Tuning a small helical binder against a phage tail assembly chaperone

The starting design is a 75-residue minibinder with three helices, and modeling finds no convincing way for it to sit on its target, a phage tail assembly chaperone from Exiguobacterium. All structures and binding outcomes here are computed from models of the two proteins together, rather than measured.

The target sequence: METADRYAHEVDEASQNEVVQEKQYVSFSDLMDIDVSNRRAGSVKMMSIDGKWFEIPITALDADEESKIRKEAIKKKHGPRGQITEELDELKYNSLIVDKALDSRRTEISFRSPDLASKLGLPVPLPELIIPKLFGTVSLADASREVIALSGLDEPDGAMGK

The starting design: MSEEIEKIIDELYEEIFRLESELFSKKYDEEYDEEEARKFLDKQKSKMSDEEFISYLREAIRILKKMLKEVEENQ

The two are predicted to dock like this:
Amino acid sequence: METADRYAHEVDEASQNEVVQEKQYVSFSDLMDIDVSNRRAGSVKMMSIDGKWFEIPITALDADEESKIRKEAIKKKHGPRGQITEELDELKYNSLIVDKALDSRRTEISFRSPDLASKLGLPVPLPELIIPKLFGTVSLADASREVIALSGLDEPDGAMGK
Amino acid sequence: MSEEIEKIIDELYEEIFRLESELFSKKYDEEYDEEEARKFLDKQKSKMSDEEFISYLREAIRILKKMLKEVEENQ
């Protein structure tokens, strides 16, 4: 009787070892420790229209922020037979991504600055009007892709874009 | 008349504030700060003649209306 009880305890200890292996997966305590206010930080380089490189501090975006920007950047086109097709306005999309990702904690720069808009001859301080006047189109697209990668929102290599 | 010009500018200010408030709410998901917008416009006003400033404000309104139309078409 006592020998069987000791074996039962030893089996319980072996079960605790399997529980330790199960702790290699994310625990609920690990989830509770995630600091959702402390997003991944990085930087991007963008070439200005006049050929200068700028390093811009950025933070990761969440999926809802990216989705809202993507929806905003959709243009609807009416085809010859009255059908509606949707096309992404890439310049607008990339500008809004960079604007949203700008890390205001690490820079005084703002793409919504009225003074910057005034310098550029714009009467309104809108980032999708300001950013294309400051930076080259390819460089801006590259920066947007880096923001998306930092955010974990990019697709793996070999996946077809949708 | 100077009073007529001031009335025109005031009406253009109110239109800009209305359009920007709607745009910020629908597009940027941000609260609109009318006091900061007024300070900016007052600063621009001091840099221009009245005629230049009225043209400036009308161009701002044109751009804001275009942007709001685009937002509404995408909803």
């Amino acid at each position: 009787m006592e020998t069987a009880d000791r074996y039962a305890h030893e089996v319980d200890e072996a079960s605790q070892n399997e529980v330790v292996q199960e702790k290699q997966y994310v625990s609920f305590s690990d989830l509770m420790d995630i600091d959702v206010s402390n997003r991944r930080a990085g930087s991007v380089k963008m070439m200005s229209i006049d050929g200068k490189w700028f390093e811009i501090p950025i933070t990761a975006l969440d999926a809802d922020e990216e989705s809202k920007i993507r929806k905003e950047a959709i243009k609807k086109k009416h085809g010859p037979r009255g059908q509606i097709t949707e096309e992404l306005d890439e310049l607008k999309y990339n500008s809004l991504i960079v604007d949203k990702a700008l890390d205001s904690r690490r820079t005084e720069i703002s793409f919504r600055s009225p003074d910057l808009a005034s310098k550029l001859g714009l009467p309104v301080p809108l980032p999708e009007l300001i950013i294309p006047k400051l930076f080259g189109t390819v460089s801006l697209a590259d920066a947007s892709r880096e923001v998306i990668a930092l955010s974990g929102l990019d697709e793996p290599d070999g996946a077809m874009g949708k | 008349m100077s009073e007529e010009i001031e009335k025109i500018i005031d009406e253009l200010y109110e239109e800009i504030f209305r359009l920007e408030s709607e745009l910020f709410s629908k597009k940027y998901d941000e609260e609109y700060d009318e006091e900061e917008a007024r300070k900016f416009l007052d600063k621009q006003k001091s840099k221009m003649s009245d005629e230049e400033f009225i043209s400036y404000l009308r161009e701002a309104i044109r751009i804001l209306k275009k942007m709001l139309k685009e937002v509404e078409e995408n909803q």

Each candidate mutates the binder and is compared with the parent sequence, meaning the best design up to that point.

With lysine 27 to arginine in helix 1 and tyrosine 56 to phenylalanine in helix 3, is predicted binding worse than for the starting design? Result: no, it is far better. The binder now has a defined pose. Its Arg27 forms salt bridges with the target's Glu72 and Glu128, despite the like charge of target Lys92 nearby, while its Phe56 rests against target Leu122 and Pro123. Arginine can spread its charge between two acids, and phenylalanine suits a nonpolar surface, but we cannot divide the credit. This becomes the parent sequence.

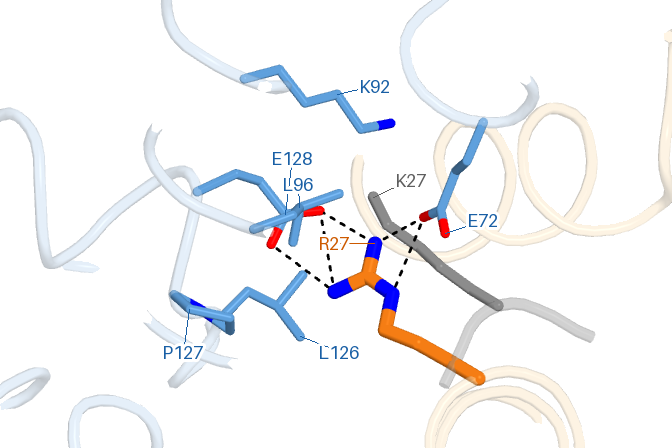
Lysine 27 to arginine near target Glu72, Lys92 and Glu128, with the old side chain gray, the new one orange and target residues blue. In every panel, a dashed line is a polar contact in that particular model; the text follows the consensus of the predictions, so the two can differ.

Is glutamate 70 to lysine, in helix 3, a predicted gain or loss? Result: seemingly neither. The binder trades a salt bridge to target Lys92 for a hydrogen bond to the backbone of target Ile74, and its Leu23 leaves target Leu126. That bridge appears dispensable, or at least replaceable. The parent sequence stays.

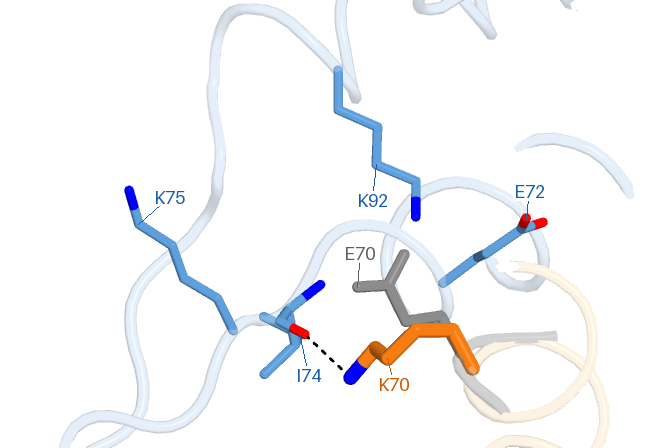
Glutamate 70 to lysine, with target Ile74 and Lys92.

After phenylalanine 40 to leucine, in helix 2, does predicted binding go down? Result: yes, it does. The binder's Phe40 lies across target Pro114, Ala117, Ser118 and Pro123. Leucine keeps the first three but exchanges Pro123 for Pro125, and binder Glu36 loses touch with target Pro114. Aromatic rings pack well against prolines, so the smaller, branched side chain probably fits less snugly. Phe40 stays.

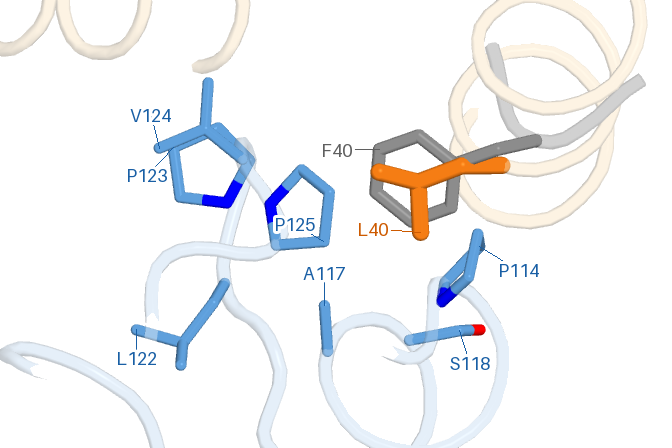
Phenylalanine 40 to leucine among target Pro114, Ala117, Ser118, Pro123 and Pro125.

Does glutamate 59 to tyrosine, in helix 3, improve the computed affinity? Result: no, it drops sharply. Where glutamate only grazes target Pro123, tyrosine packs against it. Elsewhere, binder Phe24 replaces Leu23 on target Leu126, and salt bridges appear to target Lys68 and Asp115. Meanwhile, binder Lys26 loses a backbone hydrogen bond with target Lys68, and binder Glu36 leaves target Pro114. This mixed exchange does not explain so large a fall. The mutation is dropped.

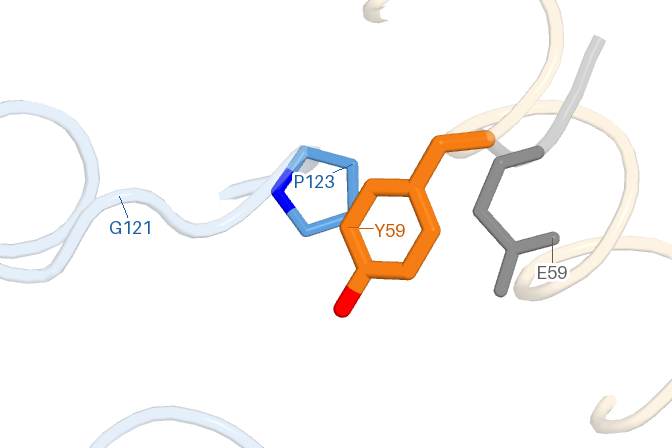
Glutamate 59 to tyrosine beside target Gly121 and Pro123.

Is the glutamine 44 to glutamate candidate, changed in helix 2, predicted to bind more tightly than the parent sequence? Result: yes, more tightly. Both side chains hydrogen bond to target Ser118, and glutamate also packs against it. A charged carboxylate is a strong acceptor for a serine hydroxyl, which may account for the gain. Glu44 is carried forward.

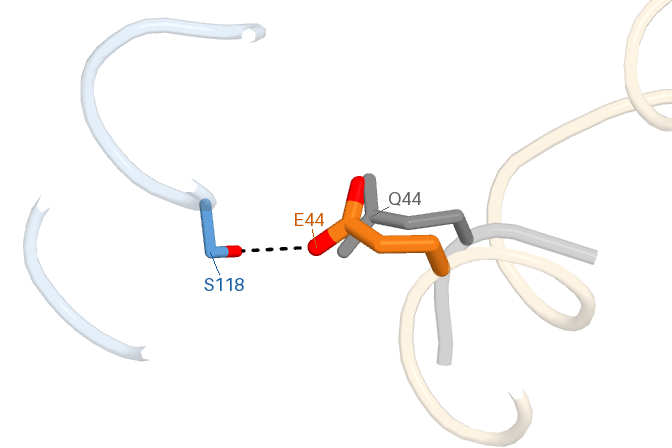
Glutamine 44 to glutamate next to target Ser118.

With phenylalanine 40 to tryptophan and valine 71 to proline, in helices 2 and 3, is predicted binding worse? Result: yes, far worse. Tryptophan still covers the target's proline patch, adding Pro125 and a hydrogen bond to Ser118, but binder Glu44 stops packing on that serine and binder Glu36 leaves target Pro114. Valine sat against target Glu72, whereas proline only brushes that area. Binder Tyr28 gains packing, and binder Arg27 trades a backbone hydrogen bond for packing. Proline disrupts helices and tryptophan may crowd its neighbors, so either could be responsible. Neither is kept.

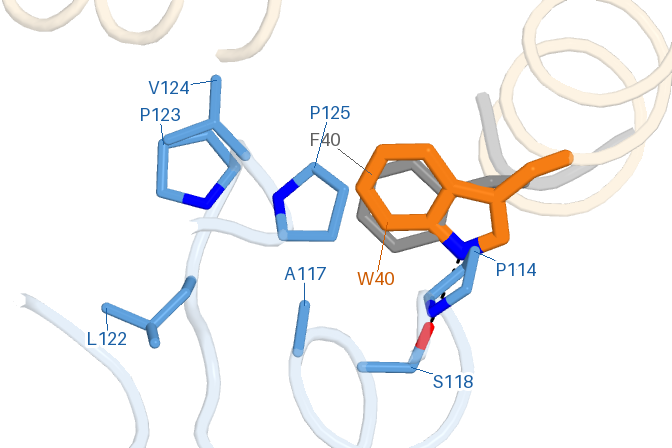
Phenylalanine 40 to tryptophan, with target Pro114, Ser118, Pro123 and Pro125.

Does isoleucine 63 to tyrosine, in helix 3, come out as a gain or a loss in the model? Result: seemingly a large loss. Isoleucine nestles against target Pro123, Val124 and Leu129. Tyrosine gives up Val124, and binder Phe56 comes off target Leu122. The long ring is probably too bulky for this nonpolar spot and shifts the helix. Ile63 stays.

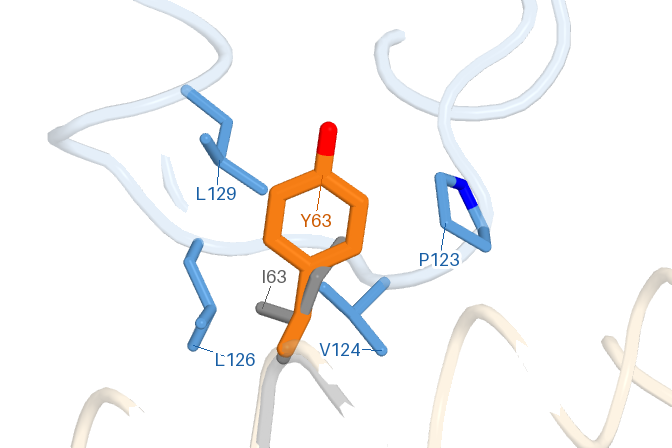
Isoleucine 63 to tyrosine near target Pro123, Val124 and Leu129.

After glutamate 44 to leucine, is binding expected to go down? Result: yes, steeply. The model can no longer place the binder reliably. Leucine cannot hydrogen bond to target Ser118 as glutamate and glutamine do, suggesting that this helix 2 position needs a polar partner for the serine. The mutation is discarded.

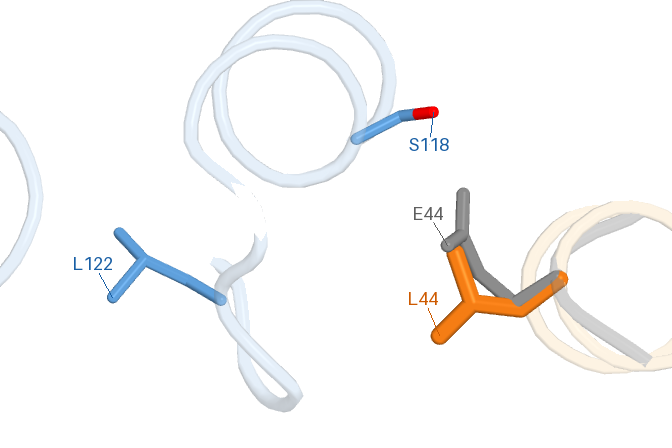
Glutamate 44 to leucine, laid onto the earlier design's pose beside target Ser118 and Leu122.

Do glutamate 44 to lysine and glutamate 59 to aspartate together improve predicted affinity? Result: no, it falls a long way. Again there is no dependable pose. Lysine cannot accept a hydrogen bond from target Ser118, which fits the idea that position 44 needs an acceptor. However, shortening the helix 3 side chain that skims target Pro123 could also contribute. Both glutamates stay.

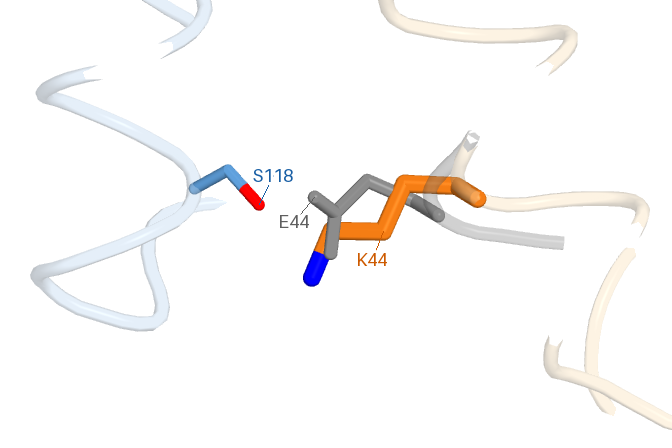
Glutamate 44 to lysine, with target Ser118.

With tyrosine 28 to aspartate, in the loop after helix 1, and methionine 67 to isoleucine, in helix 3, does the modeled binder hold on more tightly? Result: yes, it does. Tyr28 leaned on target Arg112, while Asp28 forms a salt bridge with target Lys68. Binder Asp29 takes over from Glu30 in pairing with target Arg112, and binder Arg27 swaps its backbone hydrogen bond to target Lys68 for packing on target Leu96. Isoleucine, like methionine, rests on target Glu128. Better charge matching in the loop is a plausible cause, though neither mutation is tested alone. Both join the parent sequence.

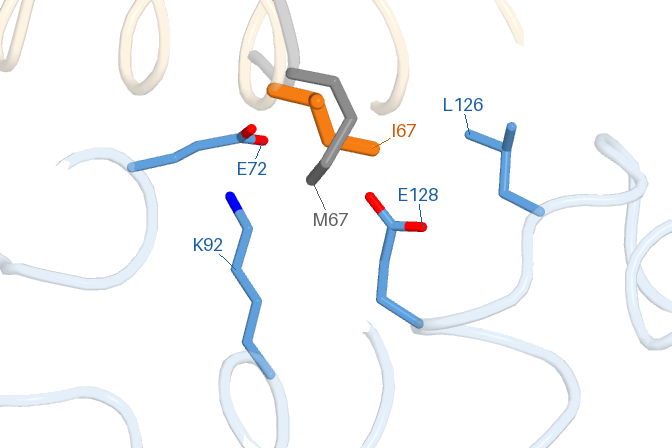
Methionine 67 to isoleucine near target Glu72, Lys92, Leu126 and Glu128.

Are arginine 27 to asparagine and alanine 60 to serine, in helices 1 and 3, worse for predicted binding? Result: yes, much worse. The pose becomes uncertain. Short, neutral asparagine cannot reproduce the salt bridges to target Glu72 and Glu128, and serine adds a hydroxyl where alanine met nonpolar target Pro123. Either could hurt, and neither is kept.

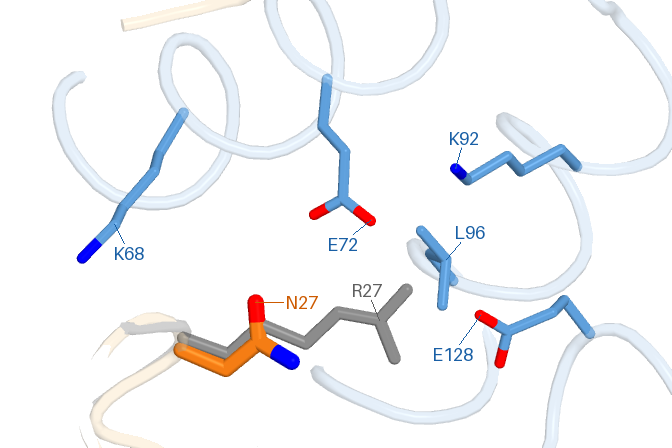
Arginine 27 to asparagine, laid onto the earlier design's pose near target Glu72, Leu96 and Glu128.

Is phenylalanine 56 to isoleucine, in helix 3, a computed gain or loss? Result: seemingly a loss. Isoleucine retains target Pro123 but misses Leu122. Binder Ile67 also leaves target Glu128, although binder Arg27 and Phe40 pick up contacts with target Lys100 and Pro125, respectively. The phenyl ring's reach likely matters here, so Phe56 stays.

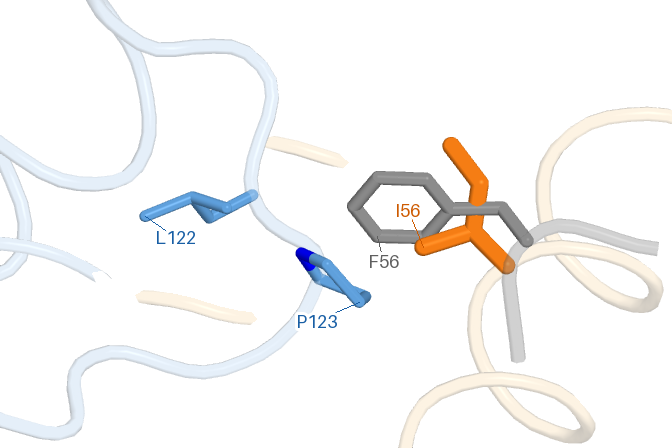
Phenylalanine 56 to isoleucine against target Leu122 and Pro123.

When phenylalanine 40 to leucine is made in the current parent sequence, does predicted binding go down? Result: yes, as before. Leucine reaches target Pro125 but now loses both Ala117 and Pro123, and binder Glu36 again parts from target Pro114. The preference for phenylalanine holds in both backgrounds, and it is retained.

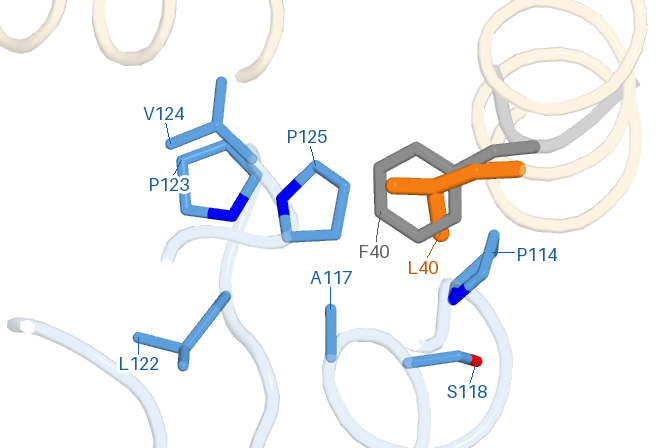
Phenylalanine 40 to leucine, with target Pro114, Ala117, Pro123 and Pro125.

Do lysine 47 to glutamine, in helix 2, and leucine 64 to arginine, in helix 3, improve the expected affinity? Result: no, it drops heavily. Lysine hydrogen bonds to target Ser118, which glutamine hardly reaches. Arginine still meets target Val124, but brings a charge to a greasy contact. The binder's Lys26, Glu36 and Phe40 also lose contacts with target Lys68, Pro114 and Ala117, respectively. The two effects cannot be separated, and both mutations are dropped.

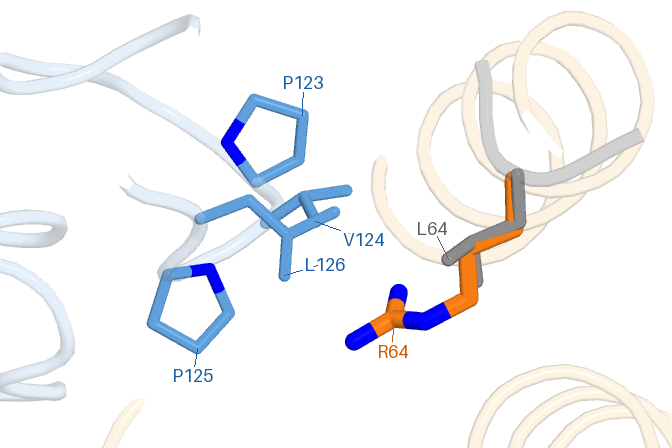
Leucine 64 to arginine near target Pro123, Val124 and Pro125.

With glutamate 20 to aspartate, in helix 1, and phenylalanine 40 to tyrosine, is tighter binding predicted? Result: no, it is looser. Aspartate loses glutamate's faint contact with target Val124 and Pro125. Tyrosine hydrogen bonds to the backbone of target Leu122 but gives up Ala117 and Pro123, and binder Glu36 leaves target Pro114. The hydroxyl may pull the ring out of position, although Asp20 could share the blame. The parent sequence stays.

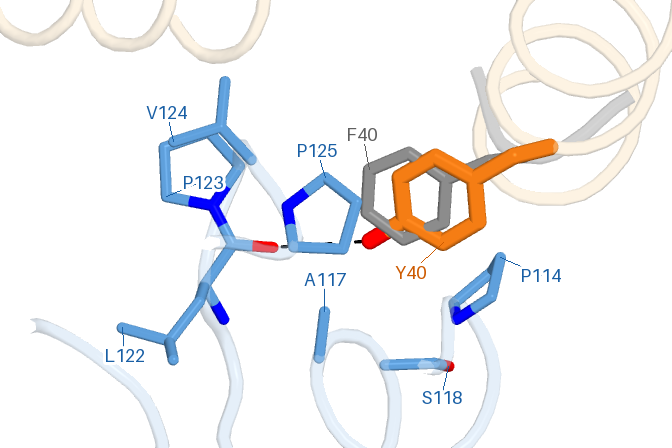
Phenylalanine 40 to tyrosine beside target Pro114, Ser118, Leu122 and Pro123.

Are aspartate 42 to asparagine, in helix 2, and valine 71 to isoleucine, in helix 3, worse for modeled binding? Result: no, they are about equivalent. Neither side chain at position 42 makes lasting contact with the target, and isoleucine sits on target Glu72 as valine does. Binder Ile67 leaves target Glu128 at no evident cost. The parent sequence is unchanged.

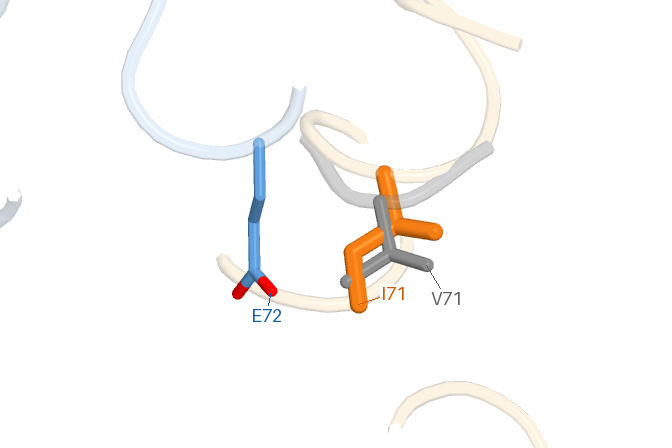
Valine 71 to isoleucine next to target Glu72.

The best design overall therefore carries five mutations: lysine 27 to arginine, tyrosine 28 to aspartate, glutamine 44 to glutamate, tyrosine 56 to phenylalanine and methionine 67 to isoleucine. It is predicted to bind far better than the starting design, with a confidently modeled interface.

Its sequence: MSEEIEKIIDELYEEIFRLESELFSKRDDEEYDEEEARKFLDKEKSKMSDEEFISFLREAIRILKKILKEVEENQ

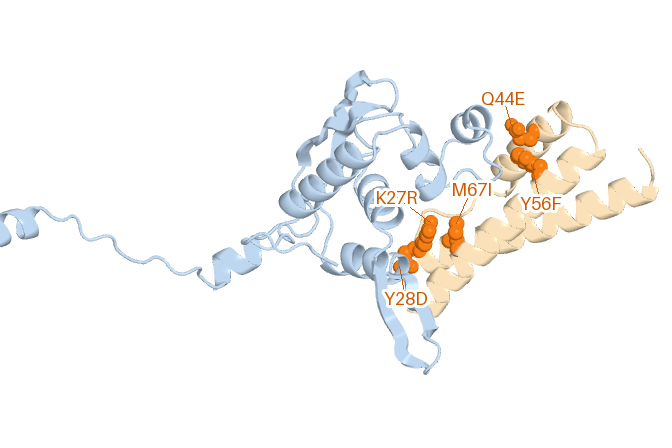
The final complex, with the target pale blue, the binder pale orange and side chains that differ from the start as orange spheres.

The predictions favor a binder that covers the target's proline-rich surface, from Pro114 to Leu129, with closely fitted nonpolar side chains. That means phenylalanine at binder positions 40 and 56 and isoleucine at 63. Ala60 and Leu64 complete the patch, though they are only changed alongside other residues. Target Ser118 favors an acceptor at binder position 44, with glutamate the best tried, and also pairs with binder Lys47.

Around that patch, the models favor complementary charges: binder Arg27 between target Glu72 and Glu128, and binder Asp28, Asp29 and Lys43 facing target Lys68, Arg112 and Asp115. Binder positions 42, 70 and 71 tolerate asparagine, lysine and isoleucine, respectively. The predictions argue against leucine at 40 or 44, isoleucine at 56 and tyrosine at 59 or 63. With less certainty, they also discourage larger rings at 40, proline in helix 3 and polar groups on the nonpolar contacts.